The target was a DsrE family protein from Candidatus Nanohaloarchaea. Its binding site comprised two helical stretches and the loop leading into the second, a surface where hydrophobic side chains lay among serines and acidic residues. The binder was a nanobody.

Target sequence: MSNIIFYFRQVIYPMKTVFHLSTDSSDKVSEMLGNIKNLWDDDGVDMESTAAVLNADAVKIAEKESEASEFLEPMIEAGLDLKICSNSLSGIEADRDEMIEGIEVVSSGVGELNRLQEDGYNYIRI

Starting nanobody: QVQLVESGGGLVQPGRSLRLSCAASGYTISGYVVAWYRQAPGKQRELVASIMGGGFSDYADSVKGRFTISRDNGKNTVYLQMNSLKPEDTAVYYCNVRSKNYWGQGTQVTVSS

Modelled complex:
């Protein structure tokens, strides 16, 4: 009789993921970047969209002079939607032109996290 | 007086492995990006691999899957594990602390039958 294709791995789950980081700690930044790479390398996952929302001190990692900039820029080129909180940017007194290219400034980090989750993003706090 | 001392180079046959070390003294490197560069005769120095203070790393396309950069902050040392070596990997290998622009003297790696 007919064989069921039940044994084929045919289910790929399109996912939207948002990572949330509030510190510029090198360990935590490395953890976030490693988790993004691991997620992108997971053959069992179809990543539709990957975002990261930075607030508080974490916005500093998006400065051109940050040690993290050389790791973030290739990820942005590869499709990471990097978003920084406007209120946090004002708090560190940094200008937009001191930030790496390809970032999005959002009115508030927590507001953006809420909007993304309403749009079906899975939330991962670092 | 900051010193970066590379070691572990040598002459090996294609397909073999070497592990390079970059030991720092006079300066704690644990919070800084450290990179390995290489320079073959008559060529420009090229980036091979880099590692953040927190351990995230990146690689040149030519070495991905064959080379692994790692760090042991307790020993103030960064390593480059080089597997499946090819003649094209022949070069002097240098370590560098990016933000301070500190360089070692280099260690020669020669891959030859």
């Amino acid at each position: 009789m007919s064989n069921i294709i039940f044994y084929f791995r045919q289910v790929i789950y399109p996912m939207k993921t948002v990572f949330h980081l509030s510190t510029d700690s090198s360990d935590k930044v490395s953890e976030m970047l490693g988790n993004i790479k691991n997620l992108w390398d997971d053959d069992g996952v179809d990543m539709e969209s990957t975002a990261a929302v930075l607030n508080a001190d974490a916005v500093k990692i998006a400065e051109k002079e940050s040690e993290a900039s050389e790791f973030l820029e290739p990820m942005i080129e590869a499709g990471l939607d990097l978003k920084i909180c406007s209120n946090s940017l004002s708090g560190i007194e940094a200008d937009r032109d001191e930030m790496i290219e390809g970032i999005e400034v959002v009115s508030s980090g927590v507001g953006e996290l809420n909007r993304l989750q309403e749009d079906g993003y899975n939330y991962i706090r670092i | 007086q900051v010193q970066l001392v590379e070691s572990g180079g040598g002459l090996v046959q294609p397909g073999r492995s070497l592990r390079l070390s970059c030991a720092a003294s006079g300066y704690t490197i644990s919070g800084y990006v450290v990179a390995w560069y290489r320079q073959a005769p008559g060529k420009q120095r090229e980036l091979v691999a880099s590692i953040m203070g927190g351990g995230f790393s990146d690689y040149a396309d030519s070495v991905k899957g064959r080379f692994t950069i790692s760090r042991d902050n307790g020993k103030n040392t960064v390593y480059l594990q080089m597997n499946s070596l090819k003649p094209e990997d022949t070069a002097v290998y240098y370590c560098n602390v990016r933000s301070k622009n500190y360089w070692g003297q280099g260690t020669q790696v020669t891959v030859s039958s």

Every structure and every judgment about binding here came from computation, with nothing measured in an experiment. Residues are numbered sequentially along each chain, not by an antibody scheme. Each design was made from and compared with the parent, meaning the best design up to that point.

The first design combined G31N in the binder's CDR1 with G54Y in CDR2. G31 had only grazed target E67, while the backbone of G54 had hydrogen-bonded to target S26. The pair ranked far worse than the starting nanobody. No reliable bound arrangement emerged, so neither change could be singled out.

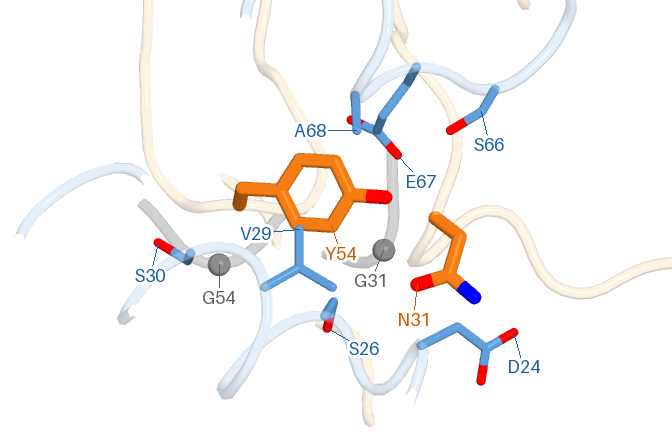
Binder changes G54Y and G31N near target S26, S30 and E67, with old side chains in gray, new ones in orange and target residues in blue. These views use one predicted model apiece and draw its polar contacts as dashes; the text counts only contacts that most of the models share.

G54V and G55W replaced adjacent CDR2 glycines, whose backbones had bonded to target S26 and S30, respectively. The calculation strongly disfavored this design and could not place it with confidence. Bulky side chains may have kept the loop from approaching the helix closely enough for backbone bonding.

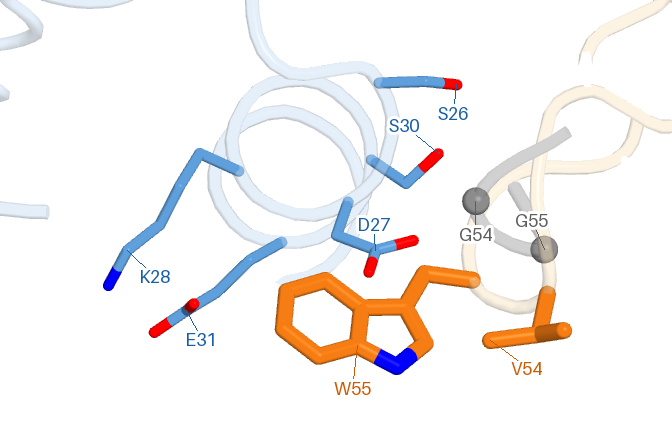
G55W and G54V laid onto the parent's pose, beside target S26, D27 and S30.

Next came V33T in CDR1 and M52L in CDR2. V33 had rested against target E67 and F71, and M52 against target V29, E67, A68 and F71. This design ranked better and became the parent. T33 kept the contact with target F71 and made two hydrogen bonds to E67, one using its own backbone and one reaching the glutamate's backbone. L52 retained all of methionine's partners and added target S30. Elsewhere, binder Y32 settled against target E67 and binder S50 bonded to target E70, while binder G54 lost its bond to target S26. Threonine offers a hydroxyl within roughly the shape of valine, and leucine is hydrophobic but less flexible than methionine; either could have contributed.

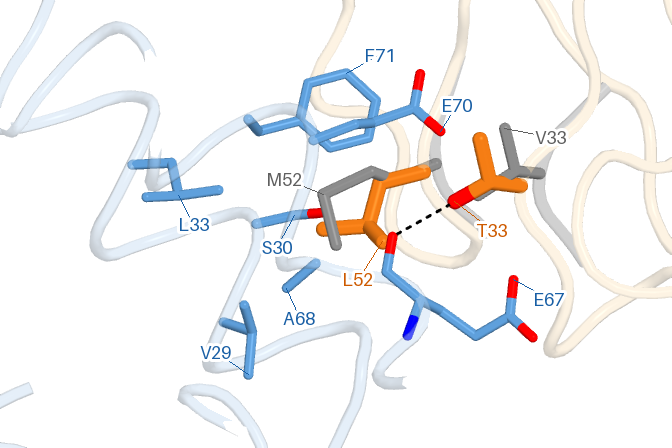
M52L and V33T among target V29, S30, E67, A68 and F71.

G54K was paired with R98S in CDR3. In the new parent, the G54 backbone bonded to target S30, and R98 formed a salt bridge with target E70. The result was expected to be a much weaker binder, and its position on the target was uncertain. Crowding in CDR2 and loss of the charge pair were both plausible causes.

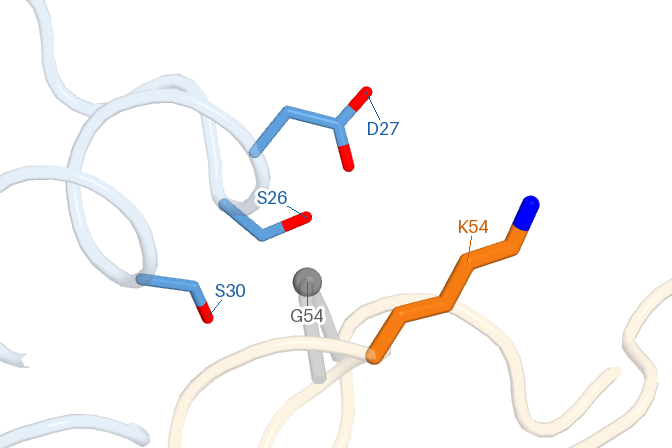
G54K superimposed on the parent's pose, with target S26, D27 and S30.

The single change D58L replaced a CDR2 aspartate that lay against target F71. It was favored by the calculation and carried forward. L58 touched the same ring, so the difference probably lay in the chemistry of that contact. A carboxylate pays a price for shedding water beside a phenyl ring, whereas leucine benefits from being buried there.

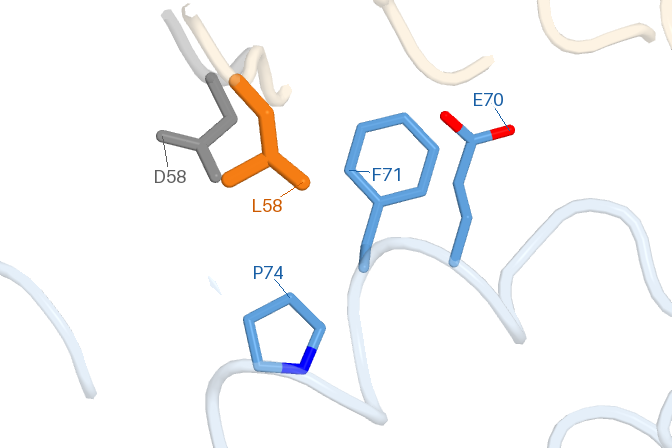
D58L beside target E70, F71 and P74.

L58I and R98Y followed. L58 had leaned on target F71, and R98 by now supplemented its salt bridge to target E70 with hydrogen bonds to target S69 and the S66 backbone. The design ranked far worse, yielding no dependable model of the complex. Tyrosine lacks arginine's charge and multiple hydrogen-bond donors, a likely handicap, although isoleucine's different branching may also have mattered.

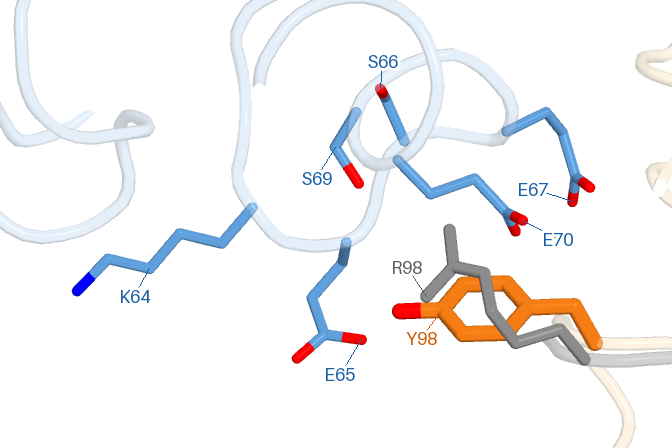
R98Y laid onto the parent's pose, near target S66, S69 and E70.

Another design introduced two aspartates, G31D in CDR1 and N101D in CDR3. G31 had scarcely reached target E67, and N101 had no consistent partner on the target. Expected to be a stronger binder, this design became the parent. D31 formed a hydrogen bond with target S26, whose hydroxyl suits a carboxylate acceptor, while D101 still made no lasting contact. The new bond was the more visible explanation, but the two changes were not tested separately.

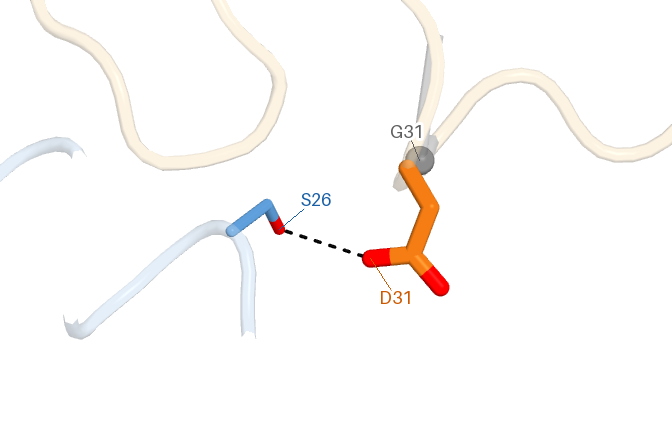
G31D with target S26.

G54H altered only the CDR2 glycine whose backbone bonded to target S30. It was heavily disfavored, and no convincing complex was predicted. Here the loss could be assigned to binder position 54 alone. The loop probably needed either the absence of a side chain or backbone angles that glycine adopts most easily.

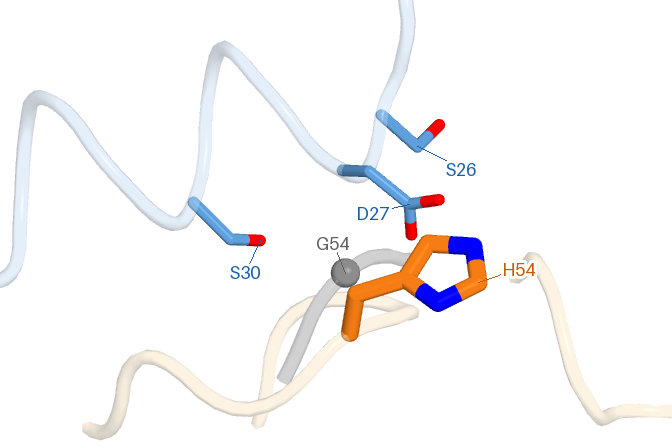
G54H near target S26, D27 and S30.

S50L and G54N both fell in CDR2. S50 had bonded to target E70 and touched F71, and G54 had made its backbone bond to target S30. The combination ranked far below the parent and found no well-defined placement. Leucine removed a hydroxyl suited to the glutamate, but replacing the glycine might have been enough to explain the result.

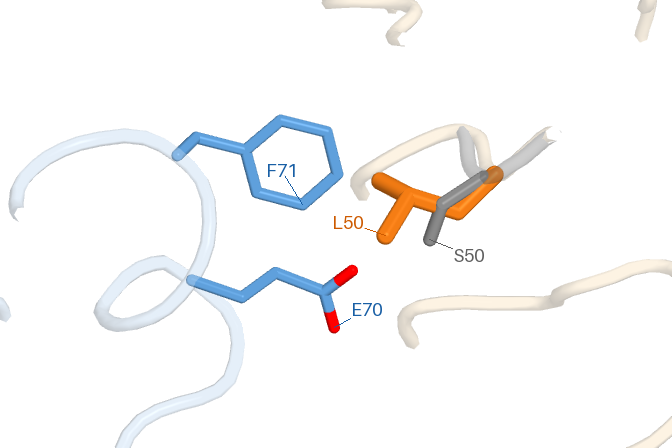
S50L overlaid on the parent's pose, beside target E70 and F71.

L52N put an amide in place of the CDR2 leucine nestled among target V29, S30, E67, A68 and F71. A much weaker binder was expected, with no trustworthy bound structure. Because asparagine is close to leucine in size, the likely problem was polarity: an amide is poorly compensated for leaving water to enter a largely nonpolar patch.

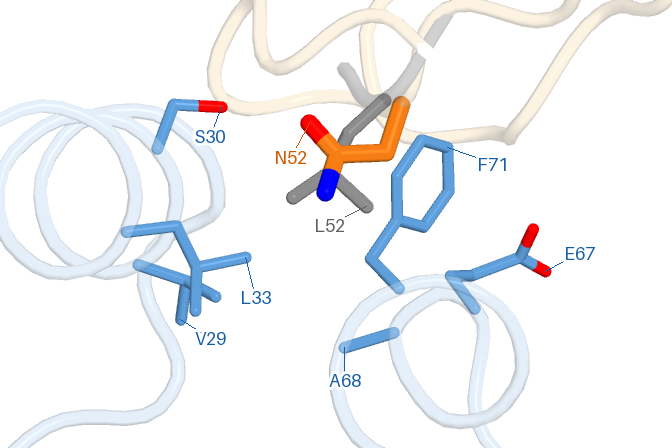
L52N laid onto the parent's pose, among target V29, L33, A68 and F71.

G54A was combined with F56L in the same loop. Both original residues had bonded through their backbones to target S30, and the F56 ring had spread across target S30, L33, G34, K37, F71 and M75. The calculation strongly disfavored the pair and left its docking unresolved. Leucine may have been too small to span the two helices, or even a methyl group at binder position 54 may have been too much.

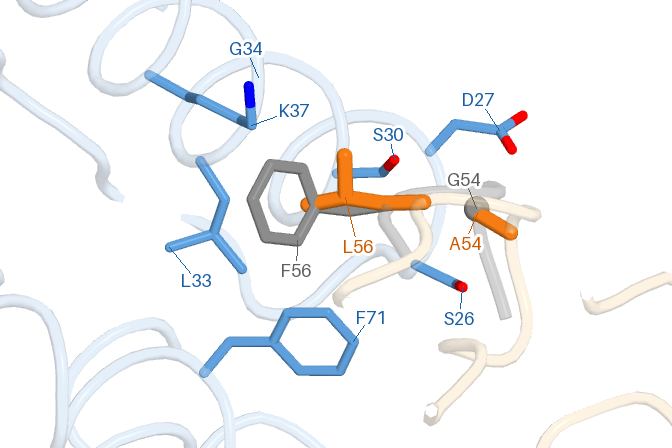
F56L and G54A with target S30, L33, G34, K37 and F71.

T33K and R98S together moved a positive charge from CDR3 to CDR1. T33 had bonded twice to target E67 and touched F71, while R98 had engaged target S66, S69 and E70. This design ranked worse. K33 kept the backbone bond to target E67, lay against E67 and F71, and formed its own salt bridge with E70, but S98 had no stable partner. Binder S99 gained packing against target E67, whereas binder D31, Y32 and L52 lost their respective contacts with target S26, E67 and V29. A replacement salt bridge apparently did not make up for the wider network that was lost.

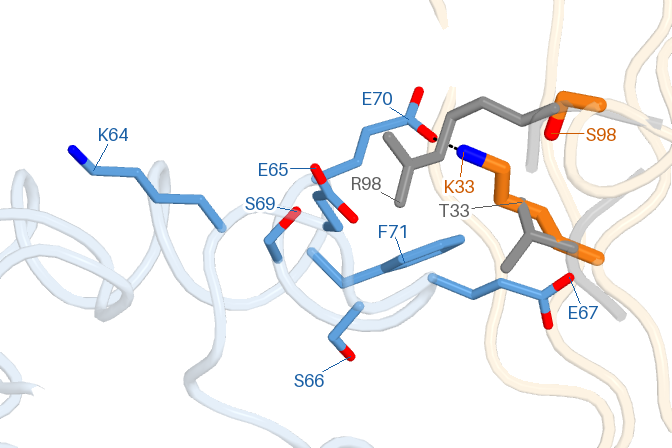
T33K and R98S near target S66, E67, S69, E70 and F71.

Two alanines were introduced with L52A and S99A. L52 had occupied the patch around target V29, A68 and F71, and S99 in CDR3 had hydrogen-bonded to target E67. The design was expected to bind far more weakly and could not be positioned reliably. Reduced hydrophobic filling, the missing hydroxyl or both could have been responsible.

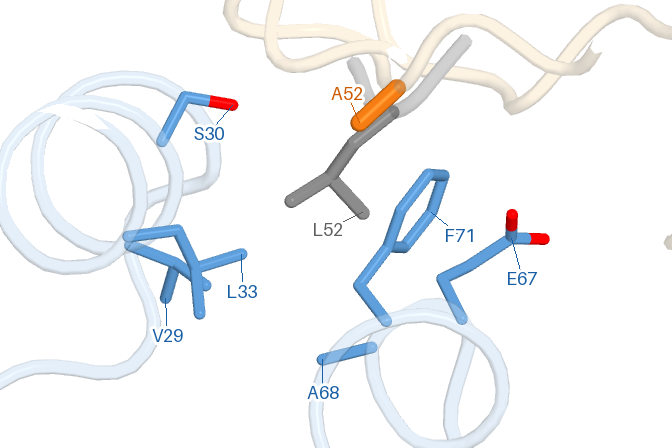
L52A among target V29, S30, A68 and F71.

F56I and L58D changed two CDR2 residues that shared target F71, with F56 also reaching across both helices. The pair ranked much worse. I56 retained the backbone bond to target S30 and contacts with S30, L33, K37 and F71, but no longer reached G34 or M75. D58 still touched target F71. Binder S57 gained a backbone bond to target K37, while binder S50 and L52 lost packing against target F71 and S30, respectively. Restoring the aspartate undid an earlier gain, and the smaller footprint of isoleucine probably added to the cost.

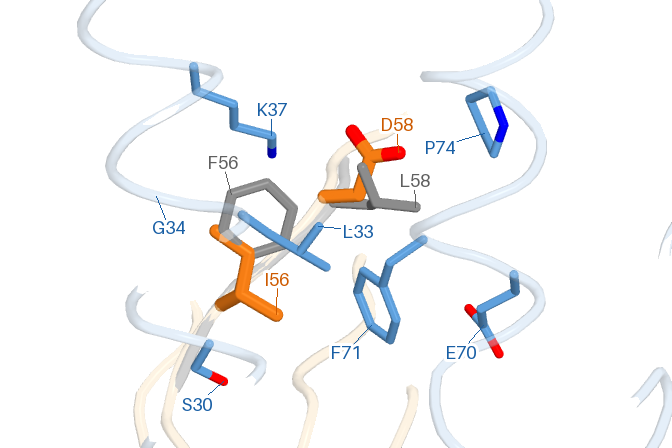
F56I and L58D with target L33, G34, K37, F71 and P74.

G53E added an acidic side chain to a CDR2 position that had only brushed target S26 and D27. It was sharply disfavored, leaving no credible complex to inspect. The glycine's sparse contacts did not explain so large a loss; altered loop shape or repulsion from the target's acidic residues might have.

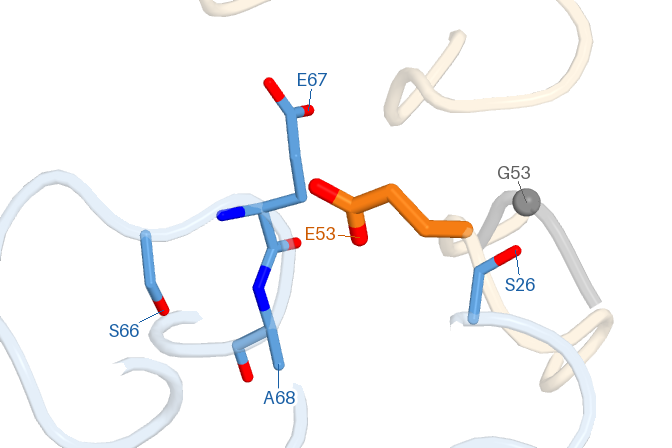
G53E superimposed on the parent's pose, near target S26, S66, E67 and A68.

D31G and L52M returned two binder positions to their starting identities. D31 had bonded to target S26, and L52 had touched target V29, S30, E67, A68 and F71. The design ranked far worse than the parent. G31 only skimmed target S26, and M52 kept just target V29 and F71. Binder Y32 lost its packing against target E67, and binder T33 exchanged its bond to that residue's backbone for another hydrogen bond to E67. The losses suggested a looser fit without showing which reversal cost more.

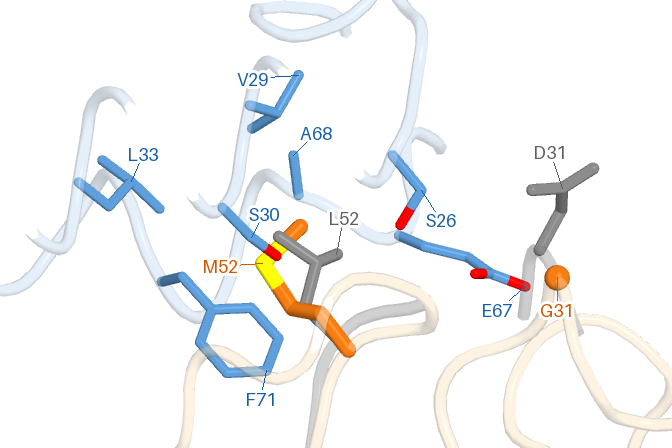
L52M and D31G beside target S26, V29, E67 and F71.

G53N and G54S placed small polar side chains in CDR2, where G53 had lightly touched target S26 and D27 and G54 had bonded to target S30. The calculation disfavored them by a wide margin and gave no clear binding geometry. This fitted the idea that the glycine-rich stretch had little tolerance even for modest side chains.

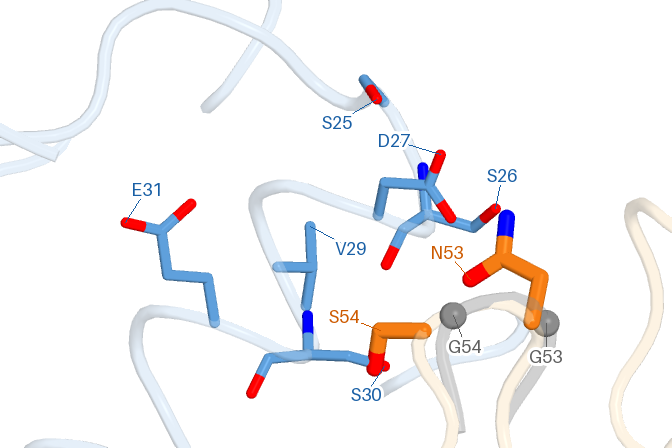
G54S and G53N laid onto the parent's pose, with target S26, D27 and S30.

D31L and S99W exchanged polar residues in CDR1 and CDR3 for hydrophobic ones. D31 had bonded to target S26, and S99 to target E67. This was expected to be a far weaker binder, and its contacts could not be established. Larger, greasier side chains were presumably a poor match for one or both polar partners.

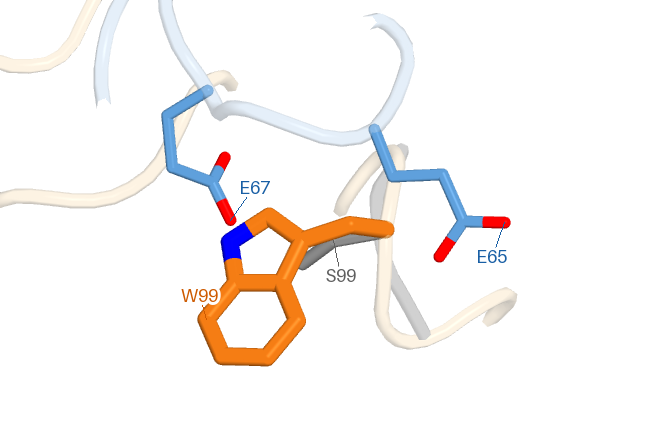
S99W overlaid on the parent's pose, near target E65 and E67.

L52W set an indole ring where the CDR2 leucine had met target V29, S30, E67, A68 and F71. It ranked far worse, with no secure placement on the target. Tryptophan was probably too large for the space, suggesting that hydrophobic character alone was insufficient.

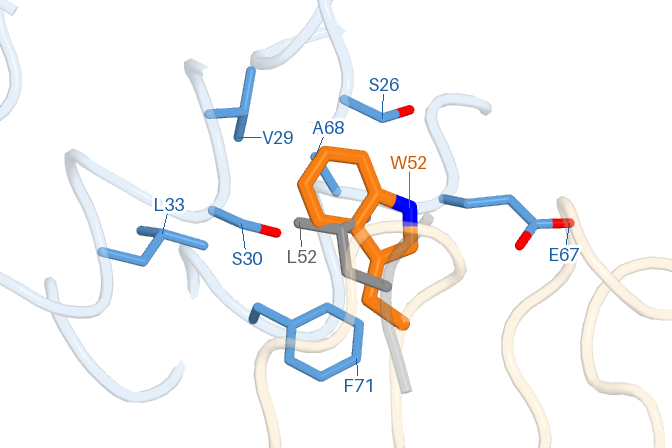
L52W among target V29, S30, L33, A68 and F71.

The best design overall was the parent established by G31D and N101D, which also carried V33T, M52L and D58L. It ranked far better than the starting nanobody, and its interface was predicted with confidence.

Final nanobody: QVQLVESGGGLVQPGRSLRLSCAASGYTISDYTVAWYRQAPGKQRELVASILGGGFSLYADSVKGRFTISRDNGKNTVYLQMNSLKPEDTAVYYCNVRSKDYWGQGTQVTVSS

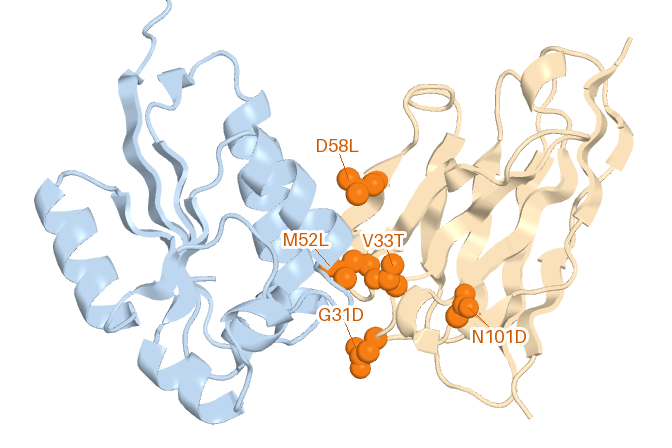
The whole final complex, with the target in pale blue, the binder in pale orange and side chains that differ from the start as orange spheres.

Taken together, the predictions favored a binder that surrounded target F71 and the neighboring helix with closely fitted hydrophobic side chains. That meant leucine at binder position 52, leucine in preference to aspartate at 58, and probably the broad ring of F56, although its replacements always came with another change. Beside this core, the favored CDR2 kept glycines at 53 to 55, with the backbones of G54, G55 and F56 bonding to target S30.

Around the core, the predictions favored polar partners: binder T33 and S99 for target E67, binder S50 and R98 for target E70, and binder D31 for target S26. R98 also reached target S66 and S69, and binder Y32 lay against target E67. Support for these polar choices came from modelled contacts and paired changes, so their individual worth remained uncertain. The clearest things to avoid were replacing binder G53 or G54 and putting a polar or oversized residue at 52; designs that gave up F56, R98 or the hydroxyls of S50 and S99 were also consistently disfavored.